Interviewer: How does a small helical binder grip a surface where greasy side chains and an exposed loop lie between patches of charge? That is the problem posed by this site on a globin domain-containing protein from Rhodoblastus sp.

The target sequence is: MTRDQAQIVEDSFAAIGPVTLAMGEAFYENLFETAPDMRALFSHETSDQAMRFAQVLAYVVSNLRAPDQLLPIIRNLGARHREFGVVAEHFAPFKTALLRTLRDKMGNHWGTEVETAWSSTFDMLAKEMQNA

The starting binder, an 83-residue miniprotein, is: MSDEEKEKIIKKLNDFLDEVKDLVKKFDPSPAVKRFFNDLEDLVKEYSKKIRKSKSPEKVDQLALILKGNKKIARKKILREAQ

The two are predicted to dock like this:
């Protein structure tokens, strides 16, 4: 992930507004639409998962340029997902759901450069989640 | 969590919000960033109500962390436009 891509990700939130619980709800709705089988991994307390998503997303966006602060949290997140039975194959649906959620919120502000920056950010985070 | 502990958390969140408001006044950023700040003010009010009603210290902390992350995002946007 380049410095310019980190800035594009940070700038996305001027168009979207603050990270909210509603974004977390939209993420899980998109995830289960894209990959219905994954619902079993999160069948309990979807509202709690949406809250955790919103907290993590806000943390990631605010700390993209501070890897010493970001990476331990991301590794812990990865370990928690493995406890739920998440394996490597599940990260593609996670990526699809995240990008769709952001595209829907950004509307006309969503373009190839923004999509590439978020895709690269997700790939870095997914790699770190799997390294724990 | 006591009502007193919750009110300390809410006070800190409002103090953080006032810091960002001072930056908005000082640097007069773009309308998009001002709208972000206004939405953040509304979010702090909404989540403060959730914090006061919550019986879960974990949920209180999660709500506060969402707001702190958004505050940091707002601060970075304002300062970068000032360059």
């Amino acid at each position: 992930m380049t410095r310019d891509q980190a800035q594009i990700v940070e700038d996305s939130f001027a168009a979207i507004g603050p990270v909210t619980l509603a974004m977390g709800e939209a993420f899980y709705e998109n995830l289960f639409e894209t990959a219905p089988d994954m619902r079993a991994l999160f069948s309990h307390e979807t509202s709690d998962q949406a809250m955790r998503f919103a907290q993590v997303l806000a943390y990631v966006v605010s700390n993209l340029r501070a890897p010493d602060q970001l990476l331990p949290i991301i590794r812990n997140l990865g370990a928690r997902h493995r406890e739920f039975g998440v394996v490597a194959e599940h990260f593609a649906p996670f990526k699809t759901a995240l990008l769709r959620t952001l595209r829907d919120k950004m509307g006309n502000h969503w373009g190839t450069e923004v999509e590439t920056a978020w895709s690269s950010t997700f790939d870095m985070l997914a790699k770190e989640m799997q390294n724990a | 969590m006591s009502d007193e502990e919750k009110e300390k958390i809410i006070k800190k969140l409002n103090d953080f919000l006032d810091e960002v408001k001072d930056l908005v006044k000082k640097f007069d950023p773009s309308p998009a960033v001002k709208r972000f700040f206004n939405d953040l003010e509304d979010l702090v009010k909404e989540y403060s109500k959730k914090i006061r009603k919550s019986k879960s210290p974990e949920k209180v902390d999660q709500l506060a962390l969402i707001l702190k992350g958004n505050k940091k995002i707002a601060r970075k946007k304002i300062l970068r436009e000032a360059q």

Designer: It has to reconcile shape, hydrogen bonding and charge, here using its second and third helices. All the structures and shifts in binding we discuss are computed, not measured.

Interviewer: Take Gln62Asn. The binder's Gln62 rests against the target's Met51. Would the change be expected to raise or lower binding?

Designer: Neither, most likely, so the starting sequence remains the working design. Asn62 still reaches Met51, which suggests the extra methylene adds little.

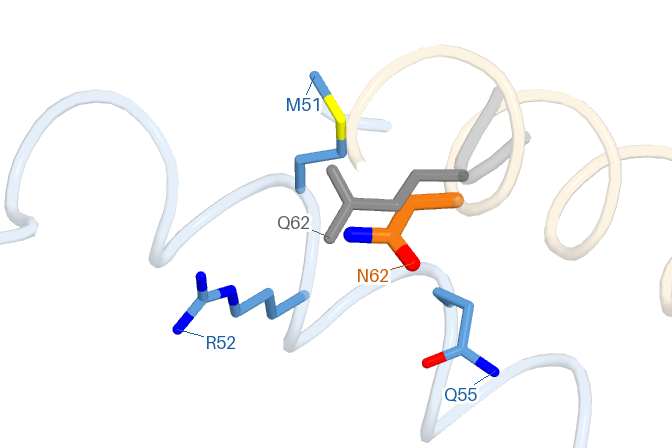
Gln62Asn beside the target's Met51, Arg52 and Gln55, with the old side chain gray, the new one orange and target residues blue. In every panel, a dashed line is a polar contact in that particular model; the text follows the consensus of the predictions, so the two can differ.

Interviewer: The binder's Leu43 lies against Thr20 in the target's loop. How would Leu43Phe alter engagement?

Designer: It is predicted to weaken it greatly, and no reliable bound arrangement emerges. A rigid aromatic ring may be too bulky so near the loop.

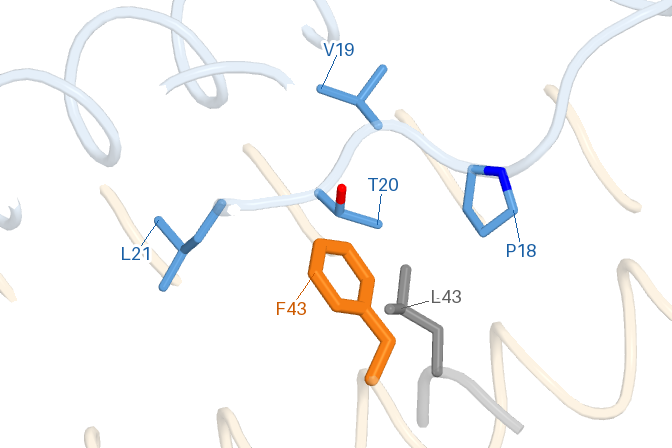
Leu43Phe with the target's Pro18, Val19, Thr20 and Leu21.

Interviewer: The binder's Phe36 covers the target's Phe13, Gly17 and Pro18. Would Phe36Leu be worth keeping?

Designer: Not especially; predicted binding barely moves, and Phe stays. Leu36 loses Phe13 but holds the other two, while the binder's Leu43 picks up Pro18, perhaps compensating.

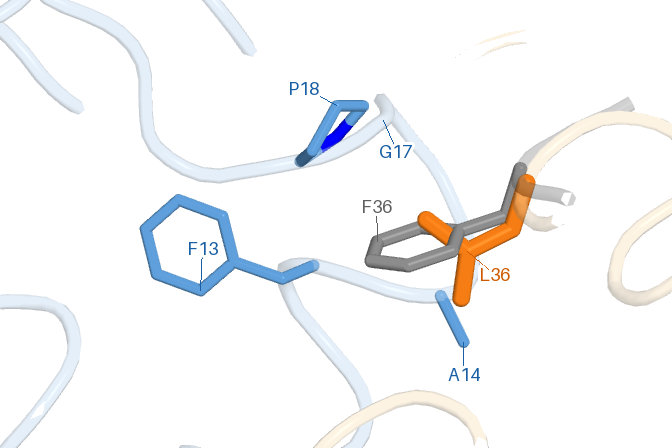
Phe36Leu with the target's Phe13, Ala14, Gly17 and Pro18.

Interviewer: Consider Asp39Asn + Glu58Gln + Lys76Phe. Asp39 touches the target's Pro18, Glu58 pairs with its Arg52, and Lys76 pairs with its Glu10 while hydrogen bonding to its Ser62 backbone. Is binding worse or better?

Designer: Worse, by prediction. Asn39 keeps Pro18, Gln58 has no lasting partner, and Phe76 merely leans on Glu10. The binder's Lys77 also trades its salt bridge with the target's Asp11 for contacts with Phe13 and the Glu10 backbone. The lost polar links may add up, but no single change can be blamed.

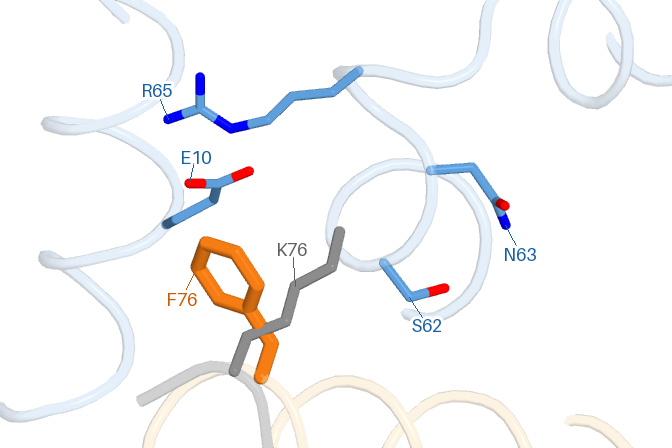
Lys76Phe with the target's Glu10, Ser62, Asn63 and Arg65.

Interviewer: In Gln62Trp + Ile66Lys + Ile73Pro, the original residues touch the target's Met51, its Ala54 and Gln55, and its Val61 and Ser62, respectively. Does this weaken or strengthen binding?

Designer: It weakens predicted binding severely, leaving no trustworthy model of the complex. Tryptophan could crowd the interface, lysine could bury a charge, and proline could break the third helix. Their effects can't be separated here.

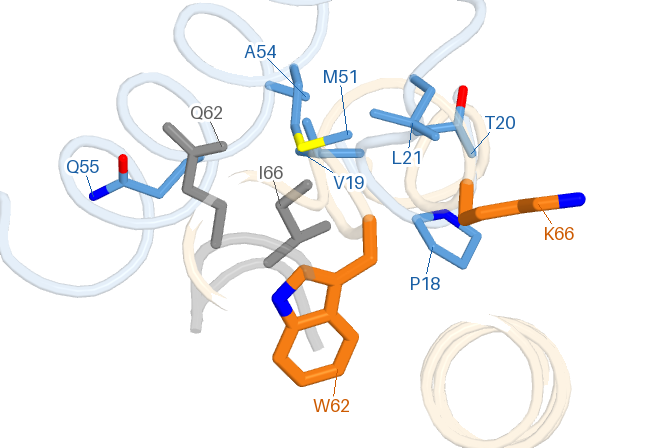
Ile66Lys and Gln62Trp, laid onto the earlier design's pose, near the target's Leu21, Met51, Ala54 and Gln55.

Interviewer: Would Ile66Thr, at that same contact with the target's Ala54 and Gln55, be expected to raise or lower binding?

Designer: Lower it sharply, most likely; the binder finds no convincing placement. Threonine is branched like isoleucine but smaller and polar, so it probably leaves a hydrophobic space underfilled.

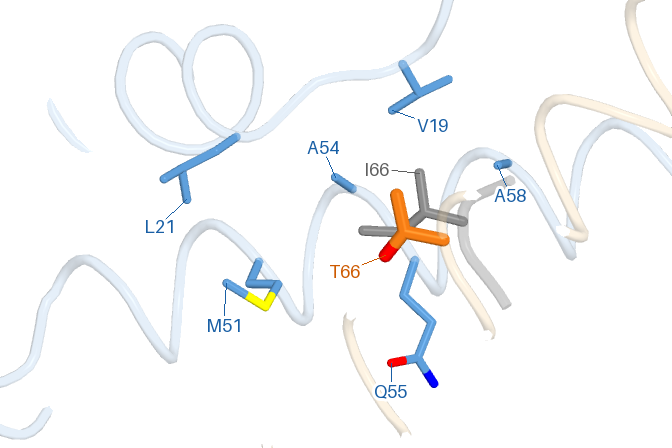
Ile66Thr among the target's Val19, Leu21, Ala54, Gln55 and Ala58.

Interviewer: The binder's Lys59 forms a salt bridge with the target's Asp48 and lies along its Met51. What does Lys59Glu do to engagement?

Designer: Modelled engagement is about the same, so Lys stays. Glu59 gives up the bridge but retains Met51. An ion pair open to water often contributes little, which may be why reversing the charge is tolerated.

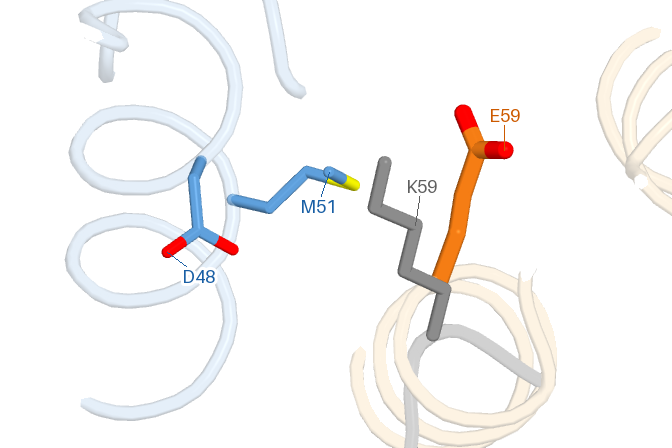
Lys59Glu with the target's Asp48 and Met51.

Interviewer: The binder's Ala32 only grazes the target's Ala14. Is Ala32Gly worth adopting?

Designer: Not particularly, as computed binding hardly changes. Gly32 grazes Ala14 too, so the methyl group seems to offer little.

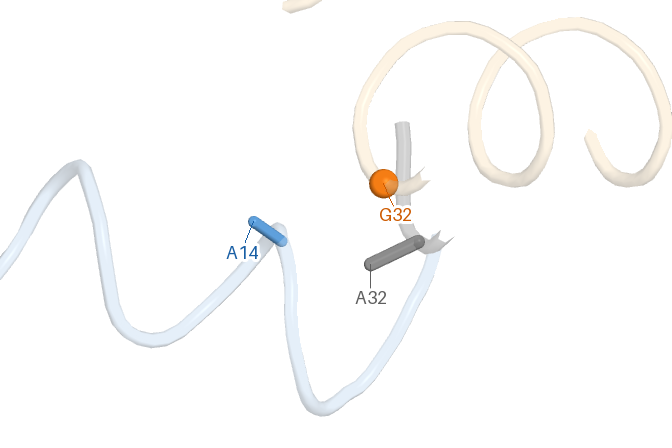
Ala32Gly beside the target's Ala14.

Interviewer: The binder's Asn70 sits against the target's Pro18 and Val19 and hydrogen bonds to the Val19 backbone. Is binding worse or better with Asn70Glu?

Designer: Far worse in the prediction, with no dependable docking. Glutamate is longer, charged and unable to donate a hydrogen bond, so it probably can't reproduce that close fit to the loop.

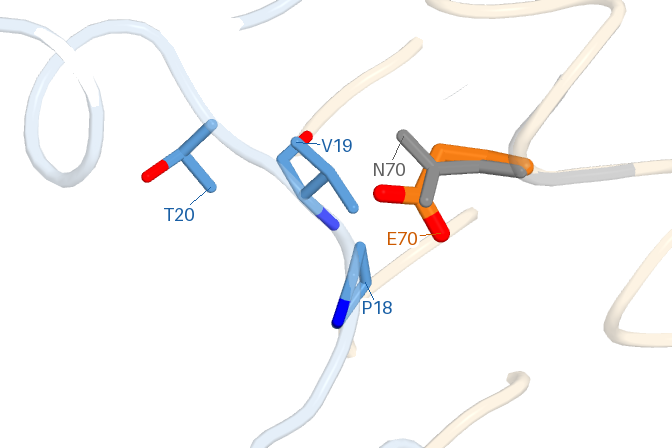
Asn70Glu, laid onto the earlier design's pose, with the target's Pro18, Val19 and Thr20.

Interviewer: Glu58His replaces the binder's salt-bridge partner for the target's Arg52. Does it weaken or strengthen binding?

Designer: Neither; predicted binding holds steady, and Glu stays. His58 only brushes the target's Asp48, so the Arg52 bridge looks dispensable on its own.

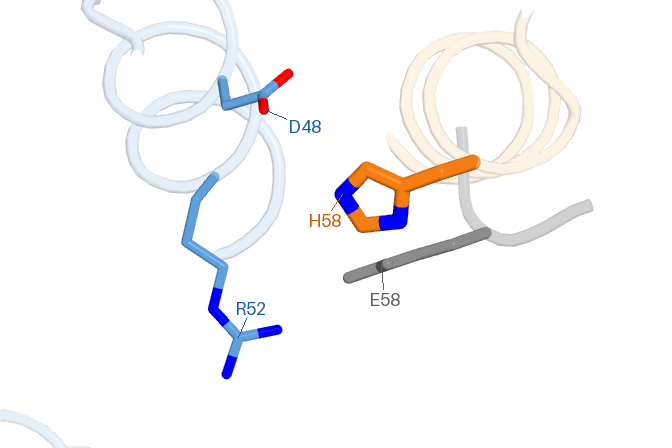
Glu58His with the target's Asp48 and Arg52.

Interviewer: Would Ile66Phe, again at the contact with the target's Ala54 and Gln55, raise or lower expected binding?

Designer: Lower it, and by a lot. The complex no longer takes a well-defined form. Together with the threonine result, this suggests that the space demands both nonpolar character and a particular size and shape.

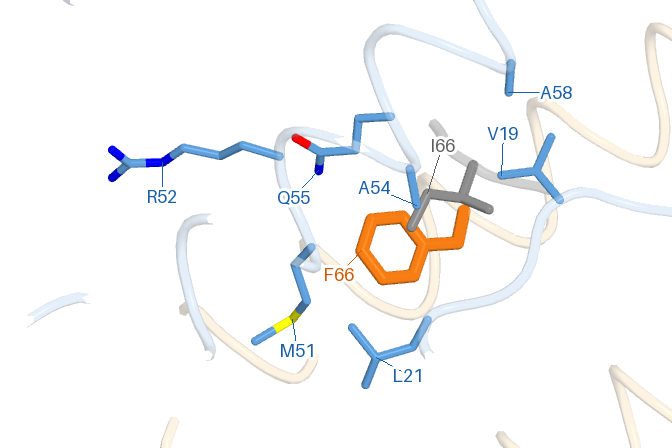
Ile66Phe among the target's Val19, Leu21, Met51, Ala54, Gln55 and Ala58.

Interviewer: The binder's Asp39 rests on the target's Pro18. How would Asp39Ala affect engagement?

Designer: It strengthens predicted engagement, and this variant becomes the working design. Ala39 keeps Pro18, although the binder's Lys76 loses its bridge to the target's Glu10. A methyl group plausibly suits the proline ring better than a carboxylate that needs water, and alanine also favors a helix.

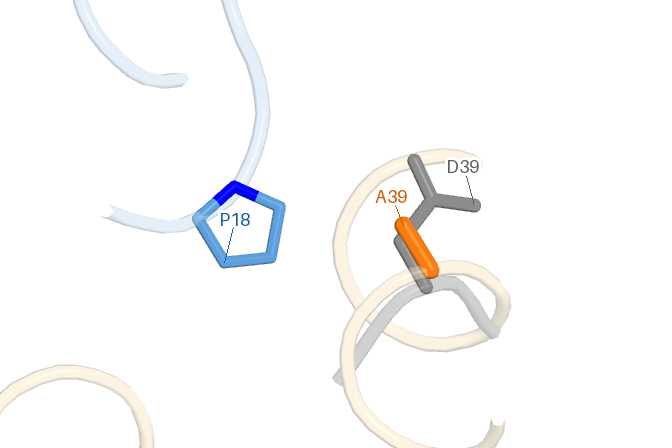
Asp39Ala beside the target's Pro18.

Interviewer: Now Glu58Lys + Ile73Val + Arg80Gly. Glu58 pairs with the target's Arg52, and Ile73 meets its Val61 and Ser62. The binder's Arg80 touches Gln7 and bridges to Glu10 and Asp11, with the target's Arg65 close by. Is this set worth keeping?

Designer: No, predicted binding falls steeply. Lys58 pairs with the target's Asp48 but approaches the target's own Arg80, a like charge. Val73 keeps both contacts, and Gly80 holds none. Losing the arginine's bridges is a plausible cause, though repulsion or thinner packing could share the blame.

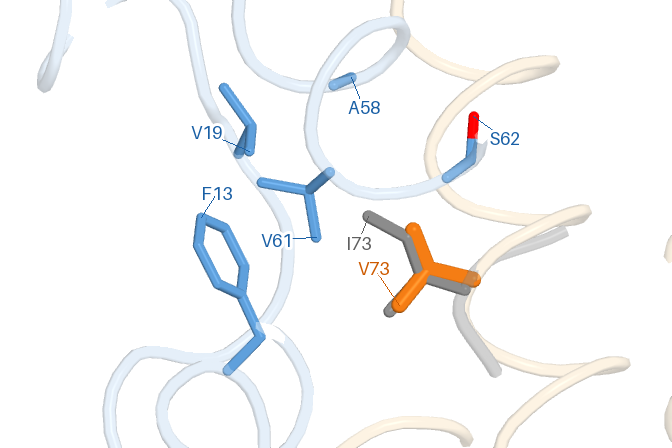
Ile73Val with the target's Phe13, Val19, Ala58, Val61 and Ser62.

Interviewer: What about Ala32Phe + Phe36Lys + Leu65His? Ala32 skims the target's Ala14, Phe36 covers its Phe13, Gly17 and Pro18, and Leu65 lies on its Gln55. Worse or better?

Designer: Much worse, as modelled, with no credible bound structure. A ring at 32 may clash, and a charge at 36 would face a nonpolar patch, but neither is isolated from the other or from His65.

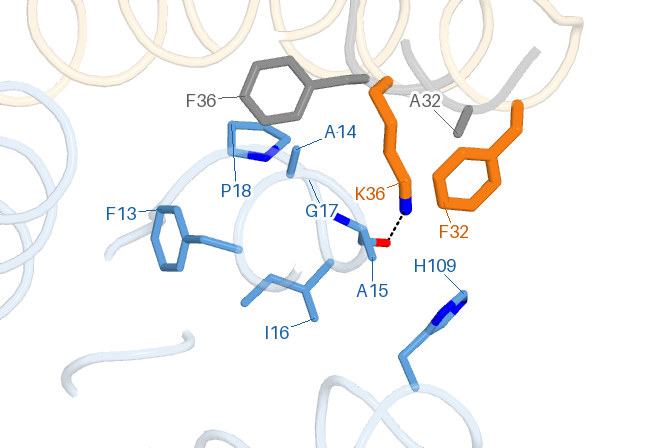
Phe36Lys and Ala32Phe near the target's Phe13, Ala14, Gly17 and Pro18.

Interviewer: In Leu43Gln + Gln62Asn + Lys76Asn, Leu43 touches the target's Thr20, Gln62 its Met51, and Lys76 bonds to its Ser62 backbone. Does the combination weaken or strengthen binding?

Designer: It is predicted to strengthen it, and all three enter the working design. Gln43 makes a new hydrogen bond to the target's Val19 backbone, Asn62 keeps Met51, and Asn76 preserves the Ser62 bond. Gln62Asn was neutral alone, so the gain probably involves the other two. The new bond is an attractive explanation, but an unproven one.

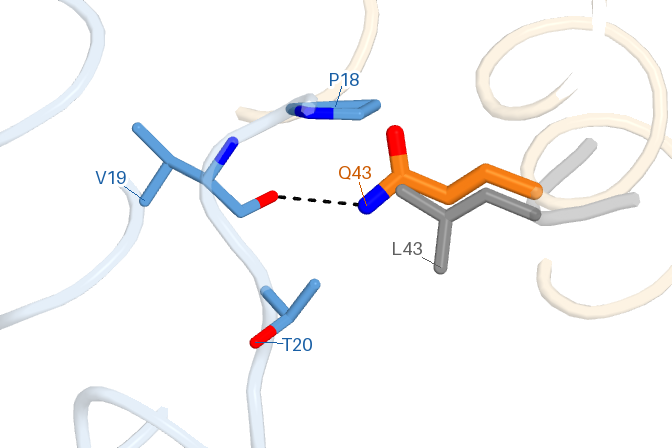
Leu43Gln with the target's Pro18, Val19 and Thr20.

Interviewer: The binder's Leu40 has only a glancing contact with the target's Pro18. Would Leu40Asn be expected to raise or lower binding?

Designer: Lower it, most likely, so Leu stays. Asn40 makes the same faint contact, and the binder's Gln43 even gains Pro18, so the contacts don't explain the decline. Leucine may help support the binder's own fold.

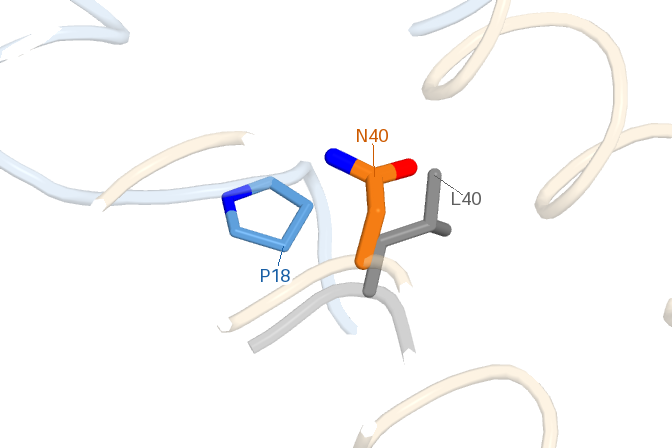
Leu40Asn beside the target's Pro18.

Interviewer: In the current working design, Lys59 touches just the target's Met51. How would Lys59Ala alter engagement?

Designer: It leaves computed engagement essentially unchanged and isn't carried forward. Ala59 still meets Met51, suggesting, as glutamate did, that the positive charge matters little.

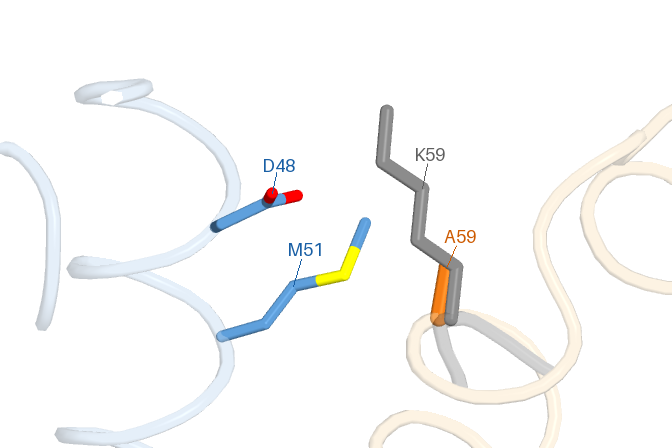
Lys59Ala with the target's Asp48 and Met51.

Interviewer: The binder's Lys71 has no persistent contact with the target. Would Lys71Val be worth keeping?

Designer: Yes, predicted binding improves, and it joins the working design. Val71 has no persistent contact either, so the interface offers no explanation. An indirect effect on the binder's packing or charge is possible.

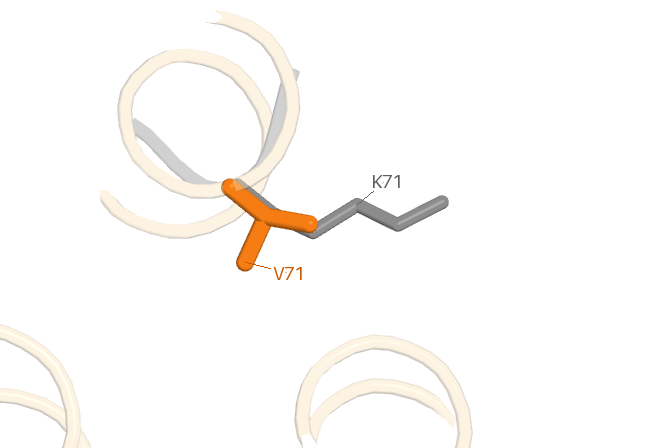
Lys71Val, with no target residue close enough to be drawn.

Interviewer: Which design comes out best overall?

Designer: The one carrying Asp39Ala + Leu43Gln + Gln62Asn + Lys71Val + Lys76Asn. It is predicted to bind far better than the start, with a confidently modelled interface.

Its sequence is: MSDEEKEKIIKKLNDFLDEVKDLVKKFDPSPAVKRFFNALEDQVKEYSKKIRKSKSPEKVDNLALILKGNVKIARNKILREAQ

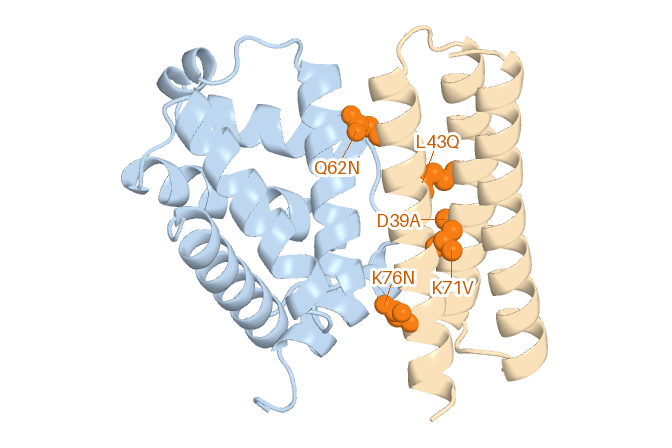
The whole final complex, with the target pale blue, the binder pale orange and side chains that differ from the start shown as orange spheres.

Interviewer: So what does this target want from a binder?

Designer: The predictions favor a closely fitted center on the third helix: isoleucine at 66 against the target's Ala54 and Gln55, and asparagine at 70 bonding to its Val19 backbone. Along the target's loop, they favor a sizable hydrophobic residue at binder position 36 and alanine at 39. Leucine at 40 and valine at 71 are also preferred, apparently for indirect reasons.

Glutamine at 43 and asparagine at 76 offer hydrogen bonds to the target's backbone, though their support comes from a combined change. Ile73 on the target's Val61 and the binder's Arg80 beside the acidic Glu10 and Asp11 seem worth preserving, with the same caveat. Positions 58 and 59 are more forgiving, and their salt bridges appear individually optional.

The predictions argue against an aromatic ring at 43 or 66, a small polar residue at 66, an acid at 39 or 70, and, less certainly, proline in the third helix or a charge against the target's nonpolar patches.